# Designing a minibinder against FliL

The target is the flagellar protein FliL from Negativicutes.

Target sequence: MHVMNKNAAQTEHRDPGVFVKLGDPKEGLIVNVGGVNTGRYLKIGVVLELSPDSVGKDGKIAPANETKILDAVLQVLRAKKAEDFDPSKQGALKINIKEEVNKAFGKDCVYEVYITTFVLQ

Starting binder: GLLEILKRLKERMGPKLDNRLSMMVEYAEKGQVGVADEMLQRVYNSLKDKALQAKLERLYYKAEAEWERENQ

Structure prediction before any mutation:
């Protein structure tokens, strides 16, 4: 059982963004950790909340923009070492994802980042 | 629990939050209640439309009370 948190003074107030899953709906994103020869990989589910300006009226991202978002997120993930995927560092990971996607779009389009699945094998 | 509350919110809140609530229900159905809770909290706290925010809070606690009565 949980209660709604009223910390509104610390949050930017806006109209609702659009939630978009990245990558495969079932598998999420899969990246090698420490190079392909290690046999280790990260399976990660990412949901972005995007500004409505960044999606079409049907709630979908144009294919070219989806490619830019995926490329930005994969670039963030591939640049990290195994230690950077410690659960205590997920806040920093979300910030890095937000920053790189915004940079790729050239504007502040990402309202929030959610990590839905996180498996390091 | 949270899944039943979220399903009632999805039924009652109207179209403005349907994309977000549908995603929350999906993750709660998969057993990822923590993810669904995080989504709900962040959406609630970010809403500029105070009437919509108040409606979400009111319907959340209404659904919670309904669930508690049904499971006591």
């Amino acid at each position: 059982m949980h209660v709604m948190n009223k910390n509104a003074a610390q949050t930017e107030h806006r109209d609702p963004g659009v939630f978009v899953k990245l990558g495969d709906p079932k598998e999420g994103l899969i990246v090698n950790v420490g190079g392909v020869n290690t046999g280790r990989y990260l399976k990660i589910g990412v949901v972005l909340e995007l500004s409505p300006d960044s999606v079409g009226k049907d709630g979908k991202i144009a294919p070219a923009n989806e490619t830019k978002i995926l490329d930005a997120v994969l670039q963030v993930l591939r640049a990290k070492k195994a230690e950077d995927f410690d659960p205590s560092k997920q806040g920093a990971l979300k910030i890095n994802i937000k920053e790189e996607v915004n940079k790729a779009f050239g504007k502040d389009c990402v309202y929030e980042v959610y990590i839905t699945t996180f498996v390091l094998q | 629990g949270l899944l039943e509350i979220l399903k009632r919110l999805k039924e009652r809140m109207g179209p403005k939050l349907d994309n977000r609530l549908s995603m929350m229900v999906e993750y709660a159905e998969k057993g990822q209640v923590g993810v669904a809770d995080e989504m709900l909290q962040r959406v609630y706290n970010s809403l500029k439309d105070k009437a919509l925010q108040a409606k979400l809070e009111r319907l959340y606690y209404k659904a919670e009370a309904e669930w508690e009565r049904e499971n006591q």

Every structure and outcome here comes from computer prediction, not laboratory measurement.

## Charged contacts and the target's N-terminal loop

Round 1. What do the binder mutations K16R, E26N and L40V do? K16 grazes target P16, E26 in helix 2 forms a salt bridge with target K21, and L40 rests on target M4.

Result: They are predicted to destabilize the complex severely, so the starting binder remains the current lead. N26 loses the salt bridge, and the shorter V40 hardly reaches M4. The missing charge pair is a plausible cause, though it is not tested alone.

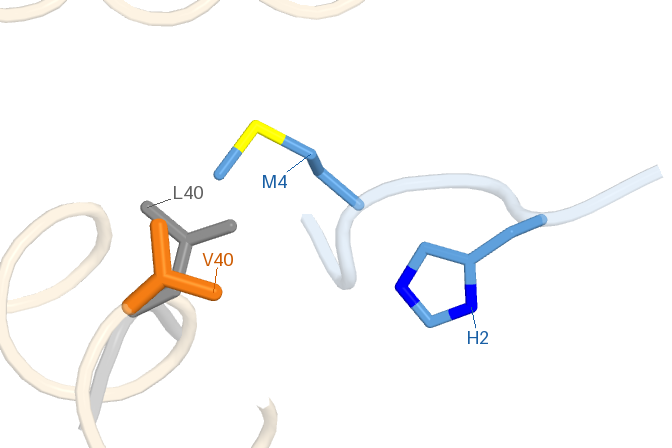
L40V beside target H2 and M4, with the old side chain gray, the new one orange and target residues blue. In every panel, a dashed line is a polar contact in that particular model; only those that persist from model to model count as bonds in the text.

Round 2. How do R20K, E38F and E68G fare? Binder R20 lies against target G17 and F19 and hydrogen-bonds to the G17 backbone. E38 pairs with target K94 and leans on Y114, while E68 brushes target M1.

Result: This set is expected to hurt badly and is dropped. The binder cannot be placed reliably, so no new contacts explain the loss.

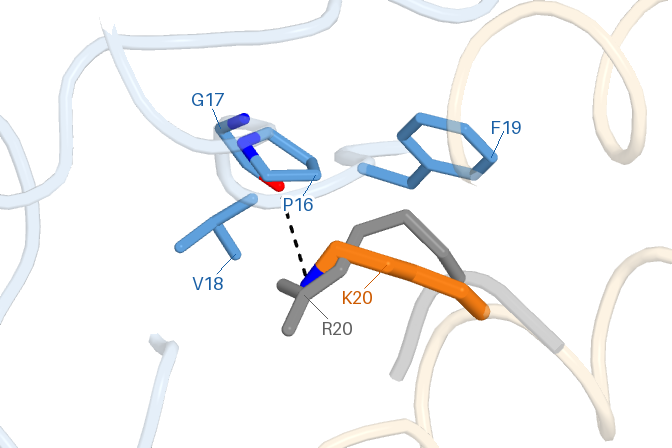
R20K near target P16, G17, V18 and F19.

Round 3. What happens with L40V, N45K and E68A? Binder L40 contacts target M4, N45 hydrogen-bonds to the backbone of target N5, and E68 skims target M1.

Result: Predicted binding is essentially unchanged, and the lead stays. K45 rests against N5 without the hydrogen bond, A68 has no lasting contact, and packing on M4 thins. These contacts seem forgiving, which suggests that L40V is not the main problem in round 1.

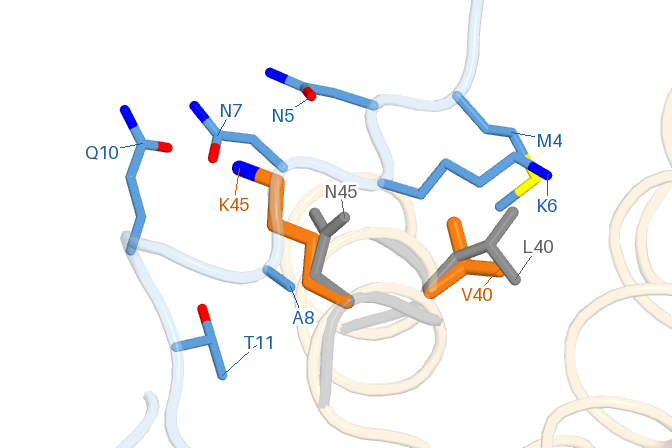
N45K and L40V along the target loop that includes M4, N5 and K6.

Round 4. What does R42N do alone? Binder R42, in helix 3, lies against target E112 and Y114 and forms a salt bridge with E112, but also sits near the positive target K94.

Result: The mutation is predicted to stabilize the complex and enters the current lead. N42 keeps the packing on Y114 and adds a hydrogen bond to it, while binder S46 gains one to target R14. The new bonds and relief from charge repulsion probably outweigh the lost salt bridge.

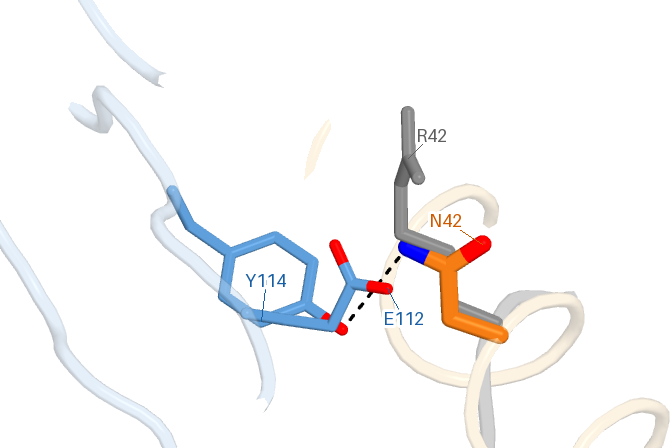
R42N beside target E112 and Y114.

## The target's strands and the binder's central helices

Round 5. What follows from K16L, N19F and Y27E? Binder K16 grazes target P16. N19 contacts target V18 and F19 and hydrogen-bonds to the latter's backbone, and Y27 covers target K21, V47 and T116.

Result: The trio is predicted to diminish binding sharply and is discarded. Binder positions 16 and 19 lose steady contact. E27 gains a salt bridge to K21 and still touches T116, but leaves V47. One new charge pair apparently cannot replace the lost backbone bond and packing.

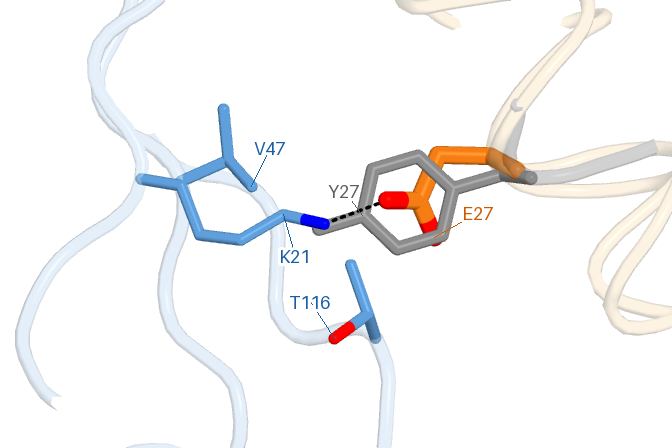
Y27E with target K21, V47 and T116.

Round 6. How does the lead respond to N19V, Q41D and E57Q? Binder N19 holds the backbone of target F19, Q41 just reaches target V3, and E57 has no lasting partner.

Result: These mutations are expected to hurt greatly, and none is kept. D41 and Q57 settle against target V3 and M4, respectively, but V19 loses hold of the strand and binder V43 leaves target F19. Valine's side chain cannot hydrogen-bond, which may be part of the cost.

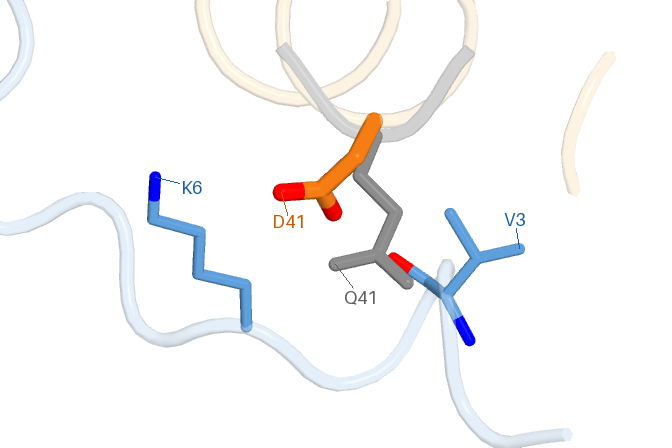
Q41D near target V3 and K6.

Round 7. What about N19I, V35L and Q41W? Binder N19 bonds to target F19, V35 sits on target T116, and Q41 lightly touches target V3.

Result: The combination is predicted to destabilize the complex heavily, leaving the lead as it is. No dependable binding arrangement emerges, so the cause is unclear. As in rounds 5 and 6, a hydrophobic residue at binder position 19 accompanies a large loss.

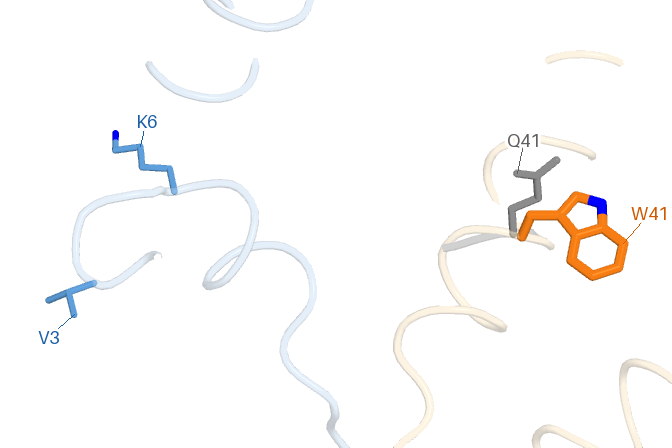
Q41W near target V3 and K6.

## The loop around target R14

Round 8. What is the effect of S46G alone? Binder S46, at the end of helix 3, nestles against target R14 and makes both a backbone-to-backbone hydrogen bond and a further hydrogen bond with it.

Result: Glycine is predicted to diminish binding greatly, so serine stays. Only the backbone bond to R14 survives, and binder N19 stops packing against target F19. In this design, serine's extra contacts probably matter, and glycine's flexibility may also loosen the helix end.

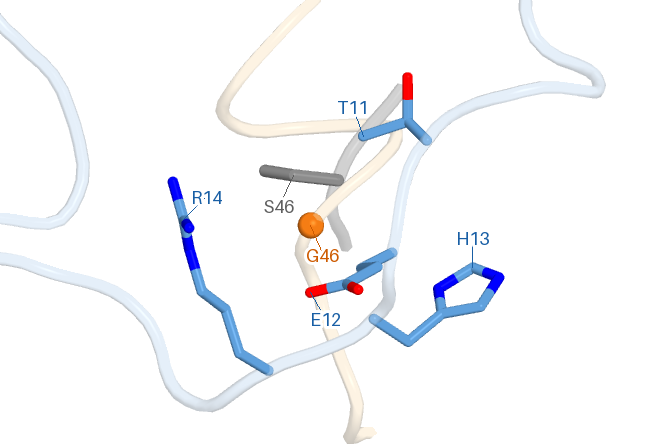
S46G beside target T11, E12, H13 and R14.

Round 9. What do S46H, E57Y and Y61M change? Binder S46 holds target R14. In helix 4, E57 has no regular partner and Y61 skims target H2, V3 and M4.

Result: They are expected neither to help nor to hurt, and are not adopted. H46 preserves the bonds to R14 and reaches target T11. Y57 only grazes target M4 and N5, and M61 makes no steady contact. Histidine seems able to take over serine's polar role.

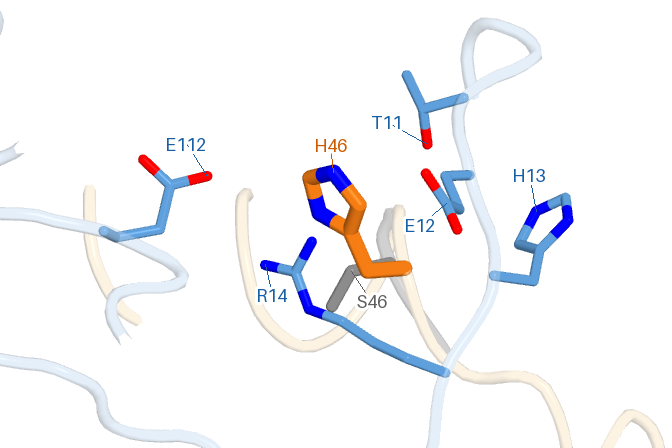
S46H with target T11 through R14 and E112.

## The hydrophobic center and the outer helices

Round 10. How do K16I, M39T and E64A play out? Binder M39, in helix 3, fits against target F19, V47 and Y114. K16 brushes target P16, and E64 rests on target M1.

Result: Together they are predicted to destabilize the complex, and they are set aside. The binder sits differently, with A64 on target T116 and neither I16 nor T39 in steady contact. Threonine is probably too short and polar to fill methionine's hydrophobic site, although the other mutations may contribute.

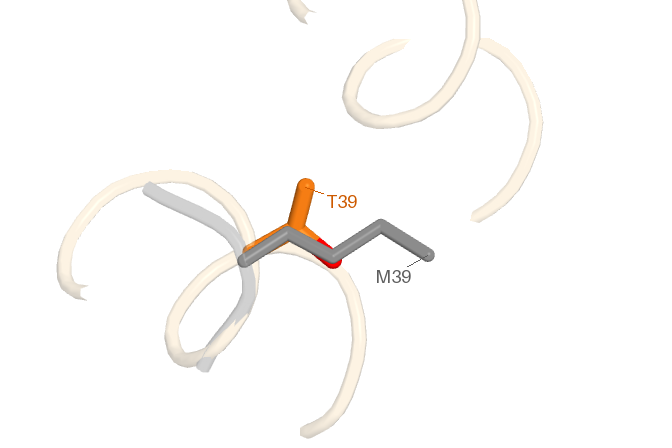
M39T, with the old binder superimposed on the new pose.

Round 11. Does L2F make a difference? Binder L2, in helix 1, has no consistent contact with the target.

Result: Predicted binding holds level, and the lead is unchanged. F2 finds no steady partner either, which likely explains why the larger ring adds nothing.

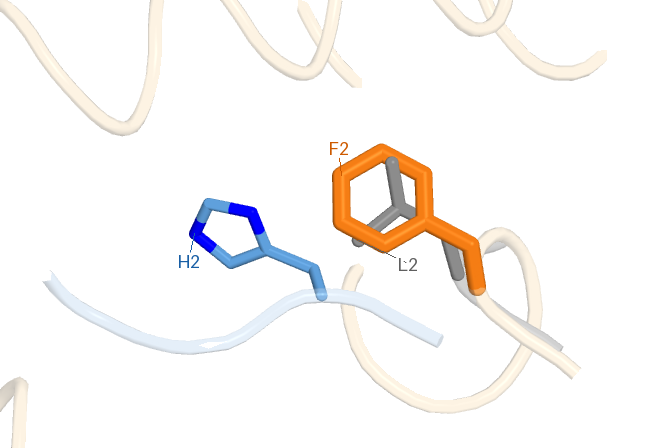
L2F near target H2.

Round 12. What does L59I do? Binder L59, in helix 4, makes no sustained target contact.

Result: The complex is predicted to be about as stable as before, so the lead stands. I59 also stays out of contact, and swapping similar hydrophobic side chains here appears harmless.

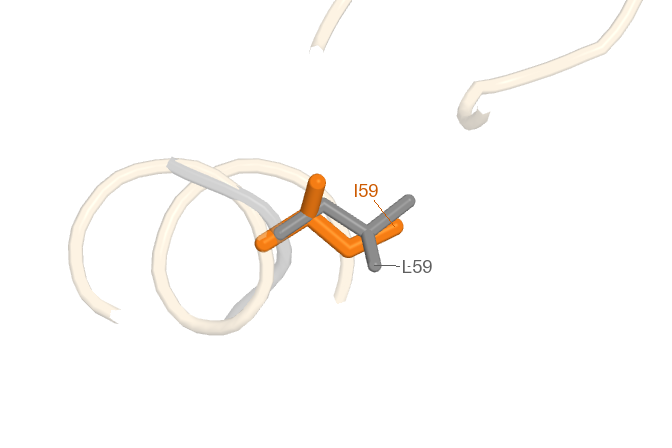
L59I, with no target residue close enough to be drawn.

## Backbone contacts along the target's loop and strands

Round 13. What comes of E38M, K48H and L56Y? Binder E38 pairs with target K94 and touches Y114. K48 lies along target H13 and R14, bonding to the R14 backbone, and L56 grazes target M4.

Result: The set is expected to hurt severely and is rejected. M38 keeps Y114 but loses the salt bridge. H48 still contacts H13 and R14, and Y56 rests on M4, yet binder S46 loses its whole grip on R14. Either lost interaction could account for the decline.

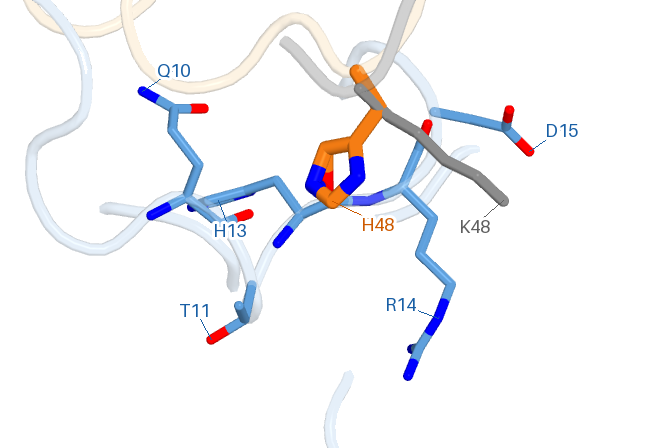
K48H among target residues including H13, R14 and D15.

Round 14. What happens when L2F, N19Q and L59I are combined? Binder L2 and L59 lack steady contacts, while N19 touches target V18 and F19 and bonds to the F19 backbone.

Result: The combination is predicted to boost binding, and all three join the current lead. Q19 keeps the backbone bond and packing on F19, and binder F2 and L40 now reach target V3. Since L2F and L59I are each neutral alone, the longer amide of Q19 is the likeliest contributor, though the mutations may cooperate.

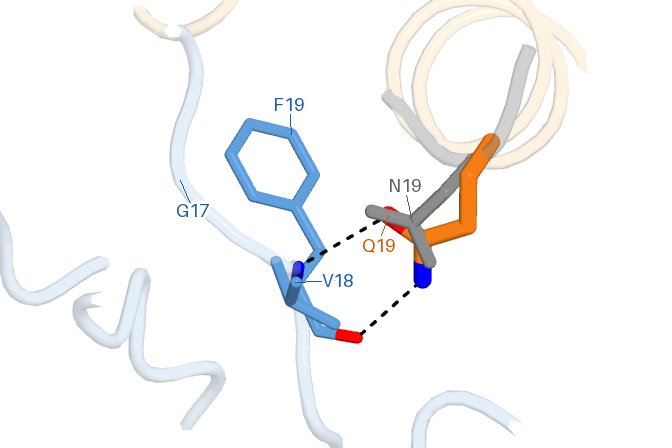
N19Q beside target G17, V18 and F19.

Round 15. How do R20P, S46G and Y61E affect this lead? Binder R20 contacts target P16 and F19 and bonds to the G17 backbone. S46 has packing and a backbone bond with target R14. Y61 lies on target H2 and M4, hydrogen-bonding to H2.

Result: These mutations are predicted to stabilize the complex and are carried forward. P20 rests on target F19, binder Q19 gains contact with target V18, G46 keeps the backbone bond, and E61 has no steady partner.

Proline may stiffen the start of helix 2, but its effect is not isolated. Unlike in round 8, S46 already lacks its extra hydrogen bond to R14, so glycine may cost less here.

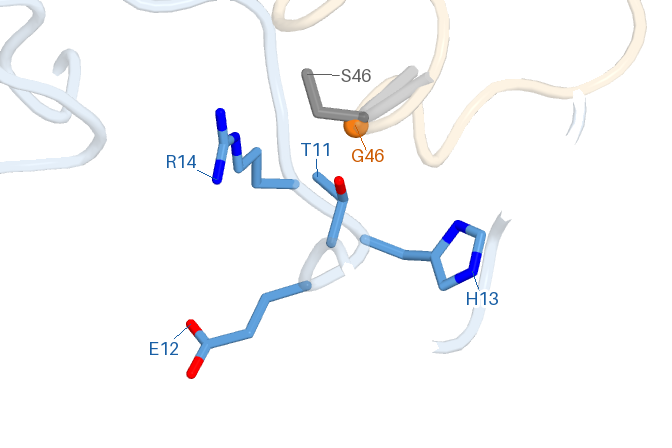
S46G alongside target T11 through R14.

Round 16. What do Q32G, E61Q and E64P bring? Binder Q32, in the loop between helices 2 and 3, hydrogen-bonds to the backbone of target T116. E61 has no regular partner, and E64 brushes target M1.

Result: They are expected to hurt and are not retained. G32 loses the bond, and neither Q61 nor P64 holds the target, although binder V35 gains contact with target Y114. The lost bond could be responsible, as could a proline disrupting helix 4.

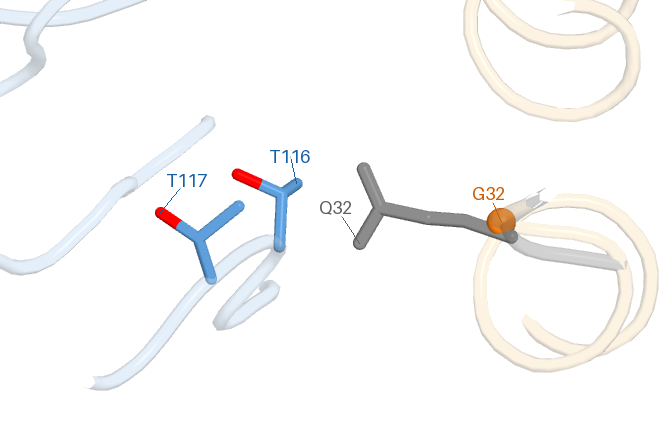
Q32G near target T116 and T117.

## The interface as a whole

The best design comes from round 15 and carries L2F, N19Q, R20P, R42N, S46G, L59I and Y61E. Together, these mutations are predicted to boost binding greatly over the starting binder.

Final binder: GFLEILKRLKERMGPKLDQPLSMMVEYAEKGQVGVADEMLQNVYNGLKDKALQAKLERIYEKAEAEWERENQ

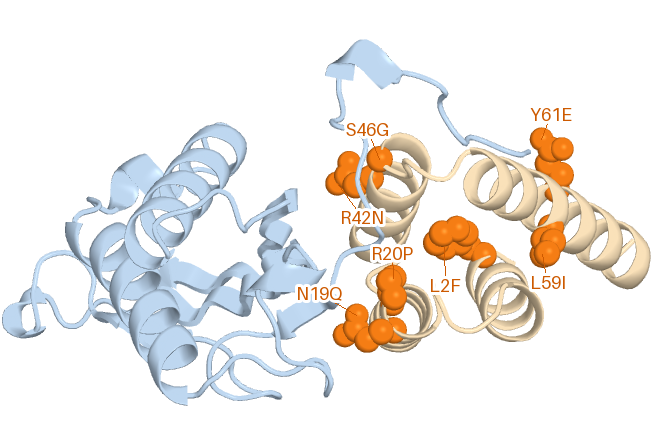
The final complex, with the target pale blue, the binder pale orange and side chains that differ from the start as orange spheres.

The predictions favor hydrophobic cover over target F19, V47, Y114 and T116, supplied by binder P20, M23, Y27, V35, M39 and V43. Around it, they favor acidic residues at binder positions 26 and 38, facing target K21 and K94. A neutral amide suits position 42, where it bonds to target Y114, and R42N is the only gain traced to a single mutation.

The favored design also holds the target's backbone: binder Q19 bonds to target F19, Q32 to target T116, and the backbones of positions 46 and 48 to target R14. Contacts near the target's N-terminus appear more tolerant of change.

The predictions argue against a positive charge at binder position 42. Less certainly, because these mutations come in groups, they disfavor hydrophobic residues at 19, a short polar residue at 39, and removal of the ring at 27, the amide at 32 or the acids at 26 and 38. Glycine at 46 depends on context, and seems best avoided where serine makes its extra hydrogen bond to target R14.